A nanobody against a LysR-type helix-turn-helix protein

The target was an HTH lysR-type domain-containing protein from Bacteroidota, or possibly one domain of it: MLVTLRQLQYVIAVAETGSFSKAADLCSAEQSTVSQQVKAMEDRLGKSLFDRSKQPIIATEEGIIVVRQAREIVEKVEDMLKPFKKNPGA

The starting binder was a nanobody of 126 residues: QVQLVESGGGLVQAGGSLRLSCAASGNIFMSYTMGWYRQTPGSQRELVATIKIGAGGSAGNTNYVDSVKGRFTISGDNAKNTVYLQMSSLKPEDTAVYYCNLRIKFGFLGRSLDYWGQGTQVTVSS

In silico complex, binder last:
Amino acid sequence: MLVTLRQLQYVIAVAETGSFSKAADLCSAEQSTVSQQVKAMEDRLGKSLFDRSKQPIIATEEGIIVVRQAREIVEKVEDMLKPFKKNPGA
Amino acid sequence: QVQLVESGGGLVQAGGSLRLSCAASGNIFMSYTMGWYRQTPGSQRELVATIKIGAGGSAGNTNYVDSVKGRFTISGDNAKNTVYLQMSSLKPEDTAVYYCNLRIKFGFLGRSLDYWGQGTQVTVSS
Repeated sequence: MLVTLRQLQYVIAVAETGSFSKAADLCSAEQSTVSQQVKAMEDRLGKSLFDRSKQPIIATEEGIIVVRQAREIVEKVEDMLKPFKKNPGA
Repeated sequence: QVQLVESGGGLVQAGGSLRLSCAASGNIFMSYTMGWYRQTPGSQRELVATIKIGAGGSAGNTNYVDSVKGRFTISGDNAKNTVYLQMSSLKPEDTAVYYCNLRIKFGFLGRSLDYWGQGTQVTVSS
């Protein structure tokens, strides 16, 4: 499998926070895990998704496209699960 | 990564009007809520109004604190990444520093991320 849902969540979090450390906190993960998983995804795609030389870290042109698609995928998964969640309102 | 810039504050007489603007810069990939809060010295920031903005930039549900209903209107401009607070029938008790807020909810994480502007002073003289 080329990418995982968890990798998509990491990529979204890095894009929104501009920081692997903040993304890791947001995802309740270790920074080293987030960094390694994003790098693994970039290697499989053959493209960098983030410019790590910037502070805050920014998405590349390819990264912006991938992050937008990653958001749609994650939202679709949430929509699929929505009918099976406990009553959110009361 | 997101920066918020407020504008439009100032001095106005009671009964007058002002329009606050908040421009967001940077890429925002998730749906989010923008809002206005206000604060007087010695008090906590008070929510004034919020507007939900979908990931495609569509403006959605608005909410207001009771003290401003019928007098203030929050709206969004998707093309400019900007929200506005139209304040009418202003009263001296509306005097405060008004802060723009942008909140991104990560539903899949059960978490949120907040960005704040620097604030803009609104002073309503009697």

Residues are numbered sequentially along each chain, not by an antibody scheme. Every structure and every effect on binding described here came from computation, with no experiment behind it.

The site was largely helical. From the binder's CDR1 loop, Phe29 lay against target Ala15, Glu16, Ile64, Val67 and Arg68, and Met30 against Ile12, Glu16 and Arg71. From CDR3, Phe106, Leu109 and Arg111 gathered around target Leu26, while Phe108 reached target Gln9, Val74 and Glu78. CDR2 added a contact between Ala55 and target Arg71.

The first variant, I104V with F106G and R111T, was inferior by the score to its parent, the starting design. In the parent, Phe106 spanned target Ile12, Glu16 and Leu26, Arg111 hydrogen-bonded to target Ser28 and the Asp25 backbone, and Ile104 only grazed the target. The variant could not be placed reliably, but losing both a ring and a long hydrogen-bond donor plausibly loosened CDR3.

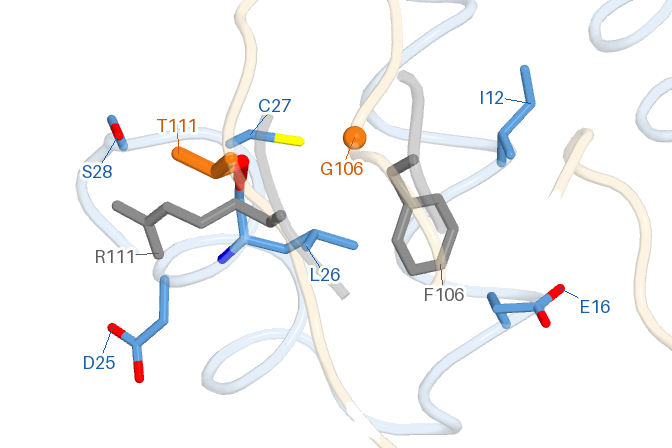
R111T and F106G beside target Ile12, Glu16, Asp25, Leu26 and Ser28, with old side chains gray, new ones orange and target residues blue. Throughout, dashed lines are the polar contacts of just the one model drawn; some don't hold up in repeat predictions, and the text doesn't count them.

Pairing F106Y with L109H was predicted to impair binding. Both original side chains had rested on target Leu26, and binder Leu109 also met target Cys27. The new contacts were uncertain, although each swap brought a polar group to a position that may favor plain hydrocarbon.

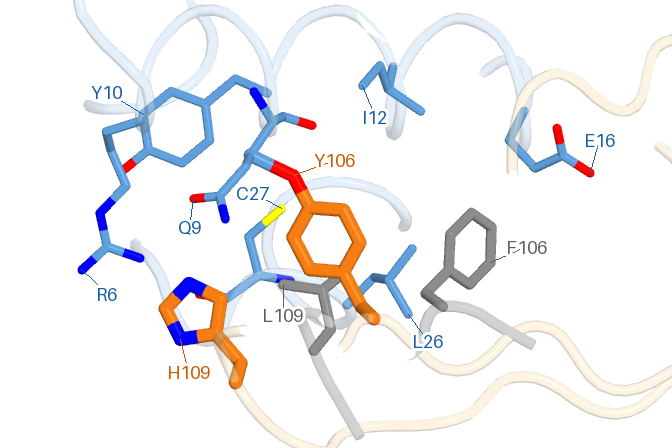
F106Y and L109H, with target residues including Ile12, Glu16, Leu26 and Cys27.

A55M with F106I also scored as inferior. Isoleucine kept binder position 106 nonpolar but replaced a flat ring with a shorter, branched group, and methionine added length where alanine had met target Arg71. Poor fit at either place was possible, and no dependable model emerged to distinguish them.

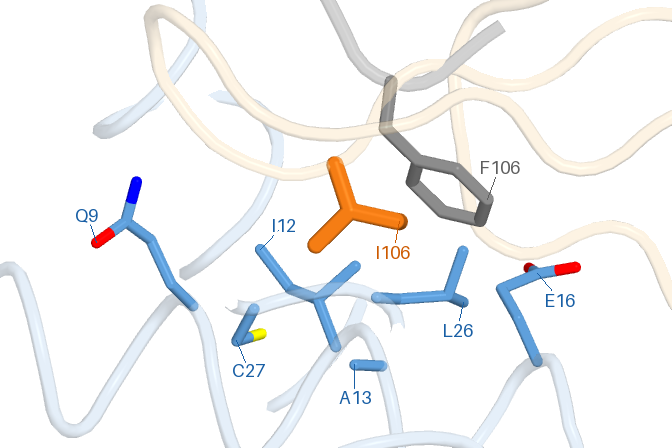
F106I near target Ile12, Ala13, Glu16 and Leu26.

For M30W with R111L, the prediction was impaired binding. Flexible Met30 had fitted among target Ile12, Glu16 and Arg71, where a rigid indole might be harder to house. Leucine at binder position 111 could not supply arginine's side-chain hydrogen bonds. Both explanations were inferences, since the variant's placement was unresolved.

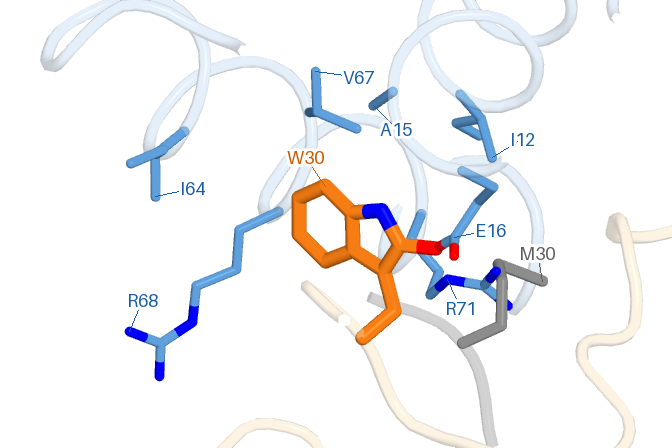
M30W with target Ile12, Glu16, Arg71 and their neighbors.

A variant carrying A55L, F106W, G107L and L109I was inferior by the score. It enlarged three residues and shifted the branching of the one that had touched target Leu26 and Cys27. Its contacts could not be established, but extra hydrophobic bulk did not seem to be enough for this surface.

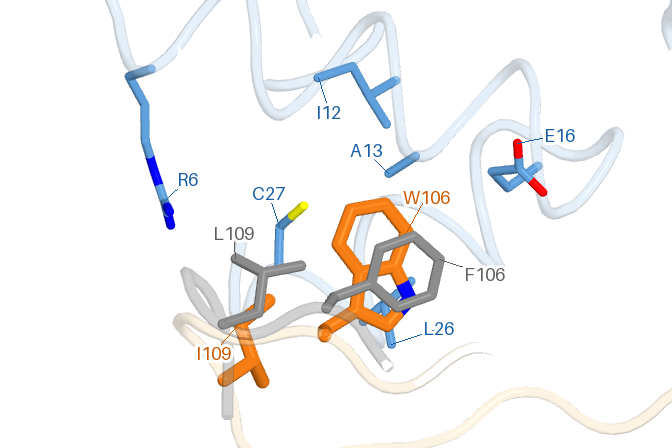
F106W and L109I beside target Ile12, Glu16, Leu26 and Cys27.

Together, F29K, F106V and L113F were predicted to impair binding. Lysine put a charge where Phe29 had covered the target's nonpolar Ala15, Ile64 and Val67, and valine removed a second aromatic contact. Binder Leu113 had only brushed the surface. Without a trustworthy structure, the lost rings were likely but unproven causes.

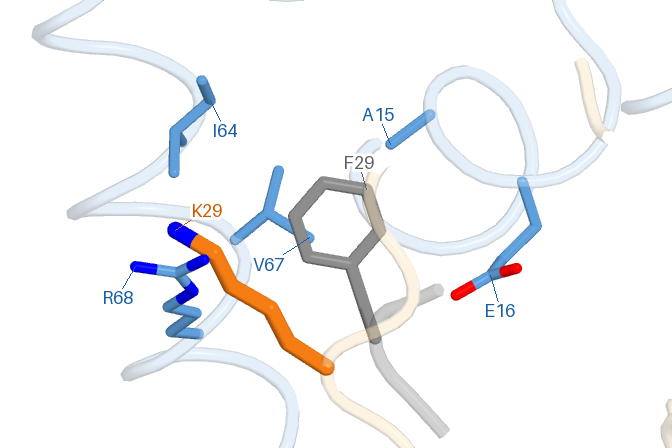
F29K near target Ala15, Glu16, Ile64, Val67 and Arg68, with the variant laid onto the parent's pose.

G107L, R111K and Y115F gave a variant that scored as inferior, with no settled binding geometry. Two of these swaps looked conservative, yet both altered hydrogen-bonding groups. Lysine lacked the guanidinium with which Arg111 could bridge target Asp25 and Ser28, and phenylalanine lacked the hydroxyl that Tyr115 had offered to the backbone of target Glu16.

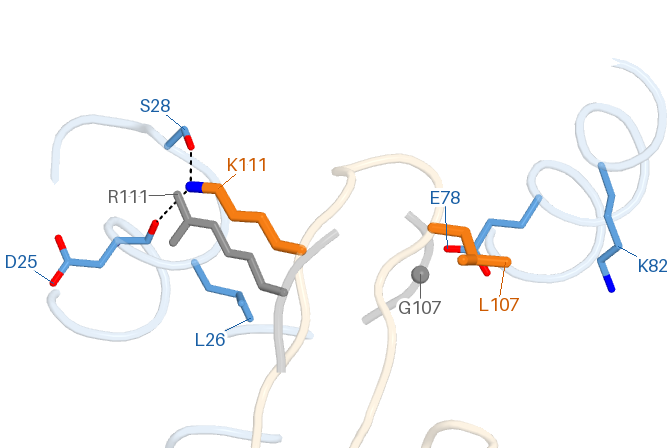
R111K and G107L with target Asp25, Leu26, Ser28, Glu78 and Lys82.

The combination of A55P, G107Y and L113I was predicted to impair binding. Ala55 had met target Arg71, while binder Gly107 and Leu113 made only glancing contact. Those modest contacts did not explain the result, and the variant's own were indeterminate.

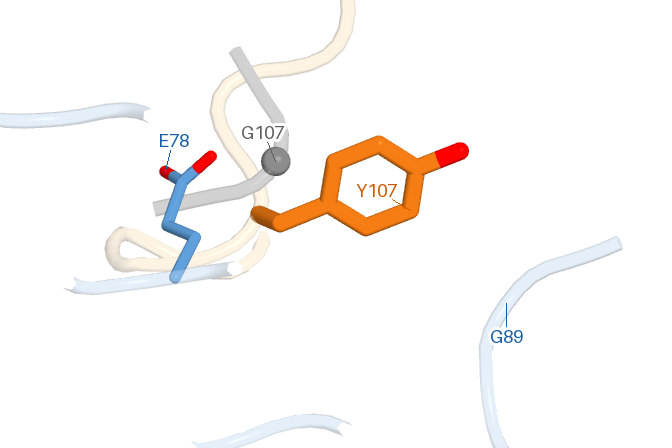
G107Y with target Glu78 and Gly89.

With I28K, F108L and R111I, the design was inferior by the score. Leucine offered less surface than the ring that had spanned target Gln9, Val74 and Glu78, and isoleucine could not replace the hydrogen bonds of binder Arg111. Binder Ile28 had been peripheral. The complex was too uncertain to show which swap mattered.

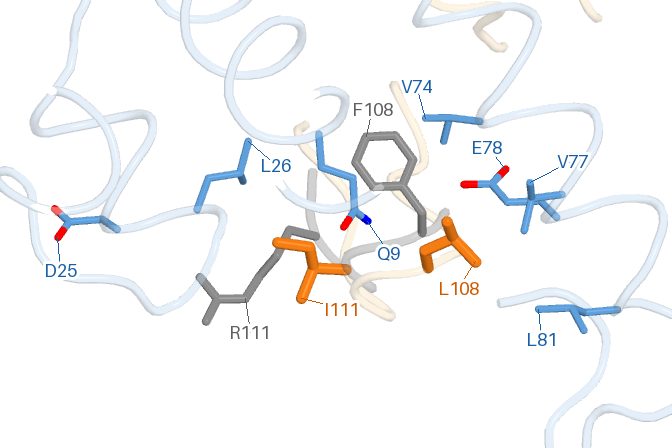
F108L and R111I near target Gln9, Asp25, Leu26, Val74 and Glu78.

The variant with I28T, Y32H and F108W was superior by the score and became the parent. Trp108 kept the phenylalanine's contacts and also reached target Ile12, suggesting that the larger ring covered this patch more fully. Binder Thr28 still only grazed target Glu16, and position 32 remained without steady contact. Elsewhere, binder Gln1 gained backbone-to-backbone hydrogen bonds with target Ala15 and Glu16, and binder Leu113 settled against Glu16. Tryptophan was the most visible contributor, though its effect was not isolated.

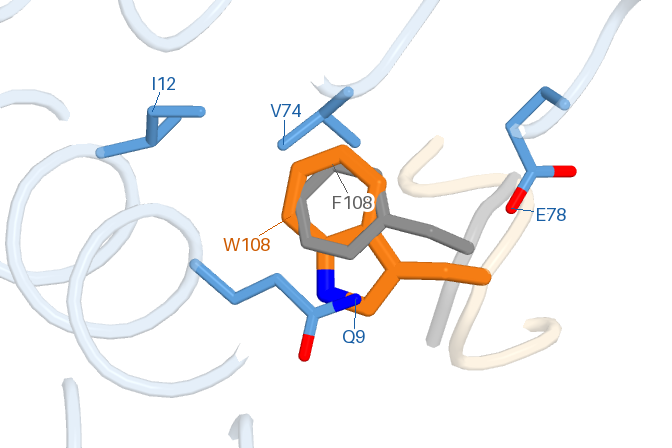
F108W with target Gln9, Ile12, Val74 and Glu78.

Adding S31P and G107P was predicted to improve binding greatly, and both were carried forward. Pro107 rested on target Glu78, which glycine had scarcely reached, and Pro31 brushed target Arg71 and Glu75, where serine had made no steady contact. Binder Leu113 gained contact with target Leu26, although Trp108 lost its backbone hydrogen bond to target Glu78. Proline restricts the backbone, so one or both swaps may have held the loops in a shape suited to the site.

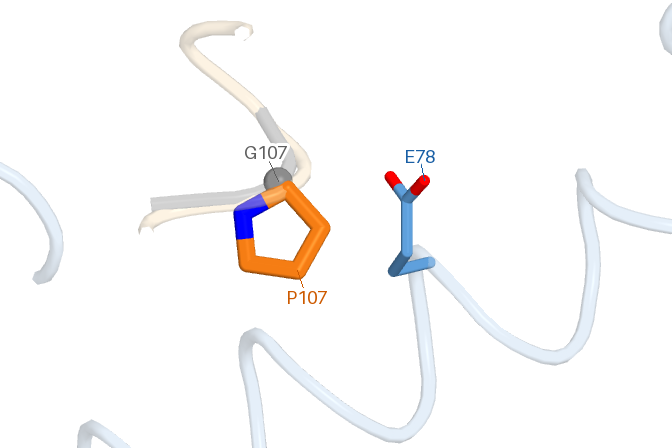
G107P beside target Glu78.

Against this new parent, L109F with R111F was far inferior by the score. Two rigid rings replaced the leucine on target Leu26 and Cys27 and the arginine bonded to target Asp25 and Ser28. No reliable arrangement was found, and crowding together with lost hydrogen bonds was a reasonable guess at the cause.

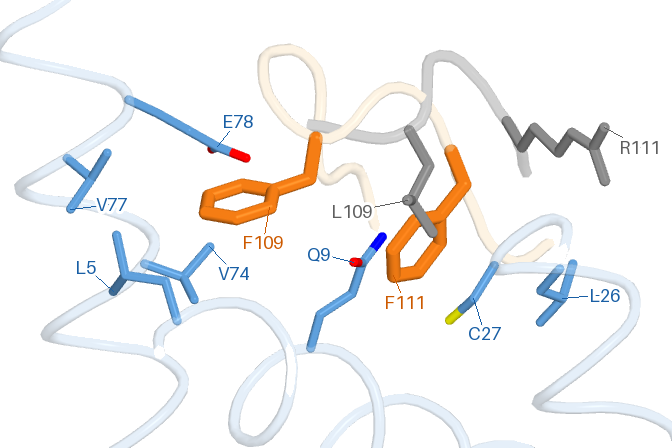
L109F and R111F, with target residues including Gln9, Leu26 and Cys27.

F29G, F106Y and L109P were predicted to impair binding severely. Glycine removed the ring lying on target Ala15, Glu16, Ile64 and Val67, while tyrosine and proline altered two of the binder residues covering target Leu26. The model could not position this variant with confidence, perhaps because CDR1 and CDR3 were disturbed at once.

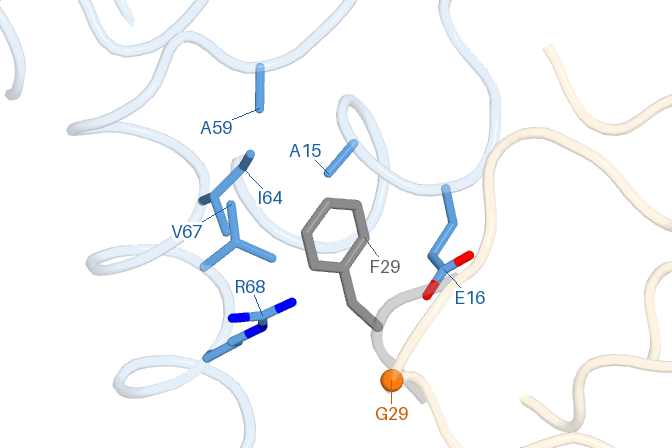
F29G near target Ala15, Glu16, Ile64 and Val67, with the variant superimposed on the parent's pose.

A variant combining T33V, M34V, G54S and K105E scored as superior and became the parent. None of these binder positions touched the target steadily before or after, and binder Leu113 lost its packing against target Glu16. The contacts therefore did not explain the gain, which may have arisen indirectly through loop shape or charge.

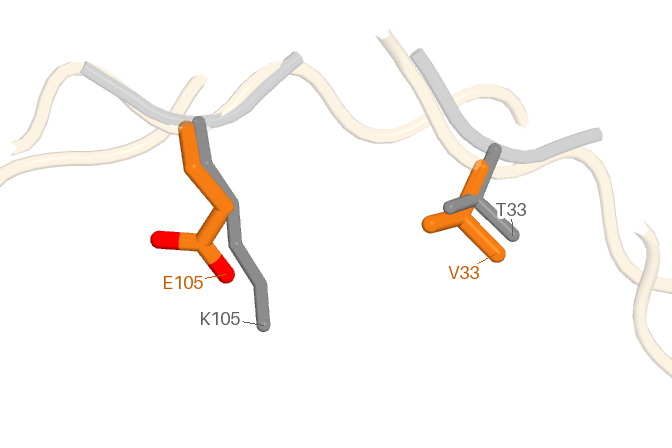
K105E and T33V, with no target residue close enough to be drawn.

For I104V with L109M, the prediction was impaired binding. Val104 grazed target Glu16 as isoleucine had, and Met109 kept leucine's contacts with target Leu26 and Cys27. The losses appeared elsewhere: binder Gln1 left target Pro56, and binder Tyr115 lost its hydrogen bond to the target Glu16 backbone. These mild swaps may have shifted how the nanobody sat.

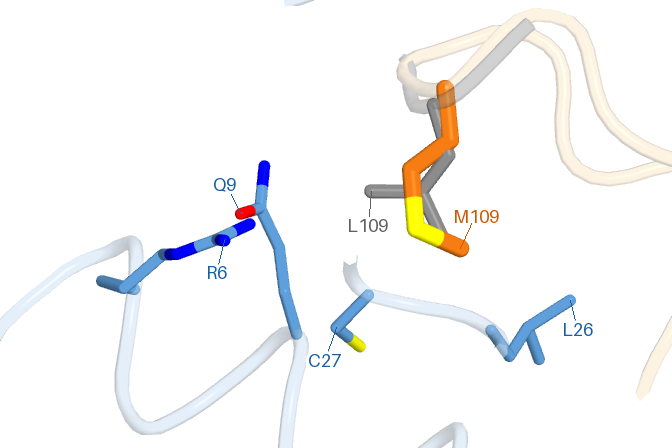
L109M with target Arg6, Gln9, Leu26 and Cys27.

The set F29I, I104L, F106P and R111K was far inferior by the score. It removed both phenylalanines that met target Glu16, reshaped a residue that grazed it, and exchanged the guanidinium at binder position 111 for an amine. The new contacts could not be trusted, but keeping hydrophobicity and charge seemed a poor substitute for keeping shape.

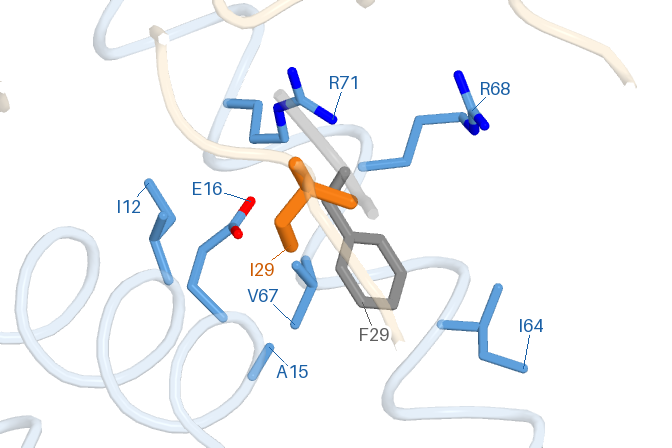
F29I among target Ala15, Glu16, Ile64, Val67 and Arg71.

F106L, L109G, R111N and L113F together were predicted to impair binding greatly. Leu106 kept target Leu26 but lost Glu16, and Gly109 made no steady contact. Asn111 hydrogen-bonded to the backbone of target Leu26 in place of arginine's bonds to Asp25 and Ser28. Phe113 added target Glu16 to its position's contacts with Thr17 and Leu26, and binder Pro107 moved from target Glu78 to Val74. One larger side chain apparently could not make up for three smaller ones.

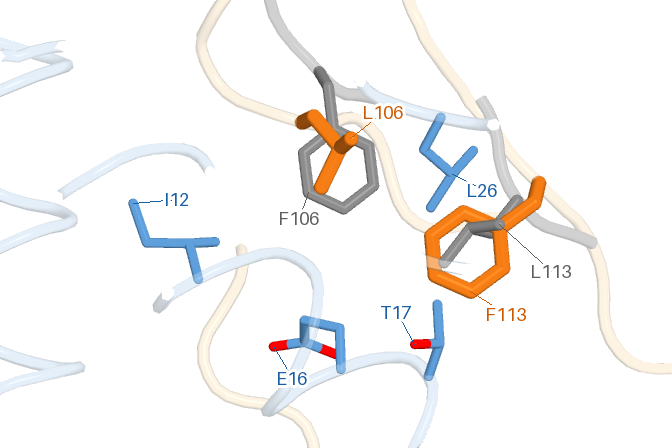
L113F and F106L with target Ile12, Glu16, Thr17 and Leu26.

A variant with F29L, F106R, P107G and S112A scored as far inferior. It shrank the CDR1 contact residue, placed a charge where a ring had covered target Glu16 and Leu26, and removed the proline resting on target Glu78. Binder Ser112 had only skimmed target Leu26. No convincing complex was obtained, so the loss could not be apportioned.

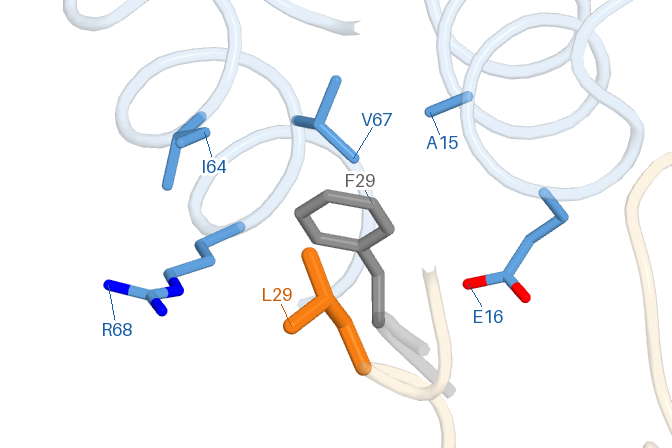
F29L near target Ala15, Glu16, Ile64, Val67 and Arg68, with the variant overlaid on the parent's pose.

The best design carried I28T, S31P, Y32H, T33V, M34V, G54S, K105E, G107P and F108W. It was far superior to the start by the score, and its interface was predicted with confidence.

Its sequence was: QVQLVESGGGLVQAGGSLRLSCAASGNTFMPHVVGWYRQTPGSQRELVATIKISAGGSAGNTNYVDSVKGRFTISGDNAKNTVYLQMSSLKPEDTAVYYCNLRIEFPWLGRSLDYWGQGTQVTVSS

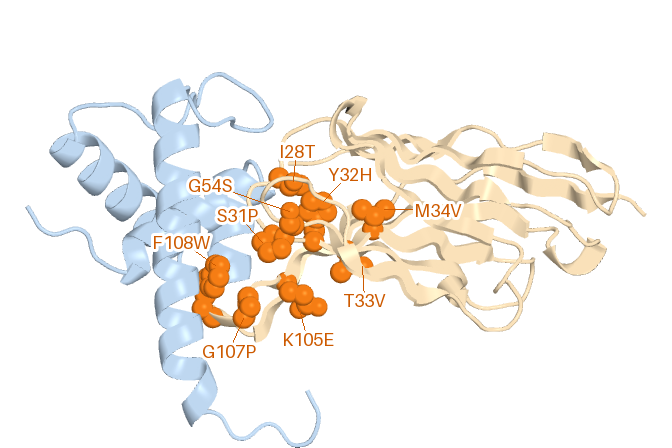
The whole final complex, with the target pale blue, the binder pale orange and side chains that differ from the start as orange spheres.

The predictions favored a binder that covered the target's nonpolar patches with well-fitted side chains and secured them with hydrogen bonds. In CDR1, this meant phenylalanine at 29 over target Ala15, Ile64 and Val67, and methionine at 30 beside target Ile12, with both backbones bonded to target Glu16. Around target Leu26, it meant phenylalanine at 106 and leucines at 109 and 113. Binder Arg111 supplied hydrogen bonds to target Asp25 and Ser28, binder Tyr115 and Gln1 bonded to the target Glu16 backbone, and a small alanine at 55 met target Arg71.

The predicted gains came with tryptophan at binder position 108, prolines at 31 and 107, and a group of swaps outside the contact surface. Because swaps always came in combination, each single preference remained an inference. The predictions consistently disfavored variants that replaced binder Phe29, Phe106, Leu109 or Arg111, even with close relatives, as well as those that enlarged Ala55 or put leucine or tyrosine at 107.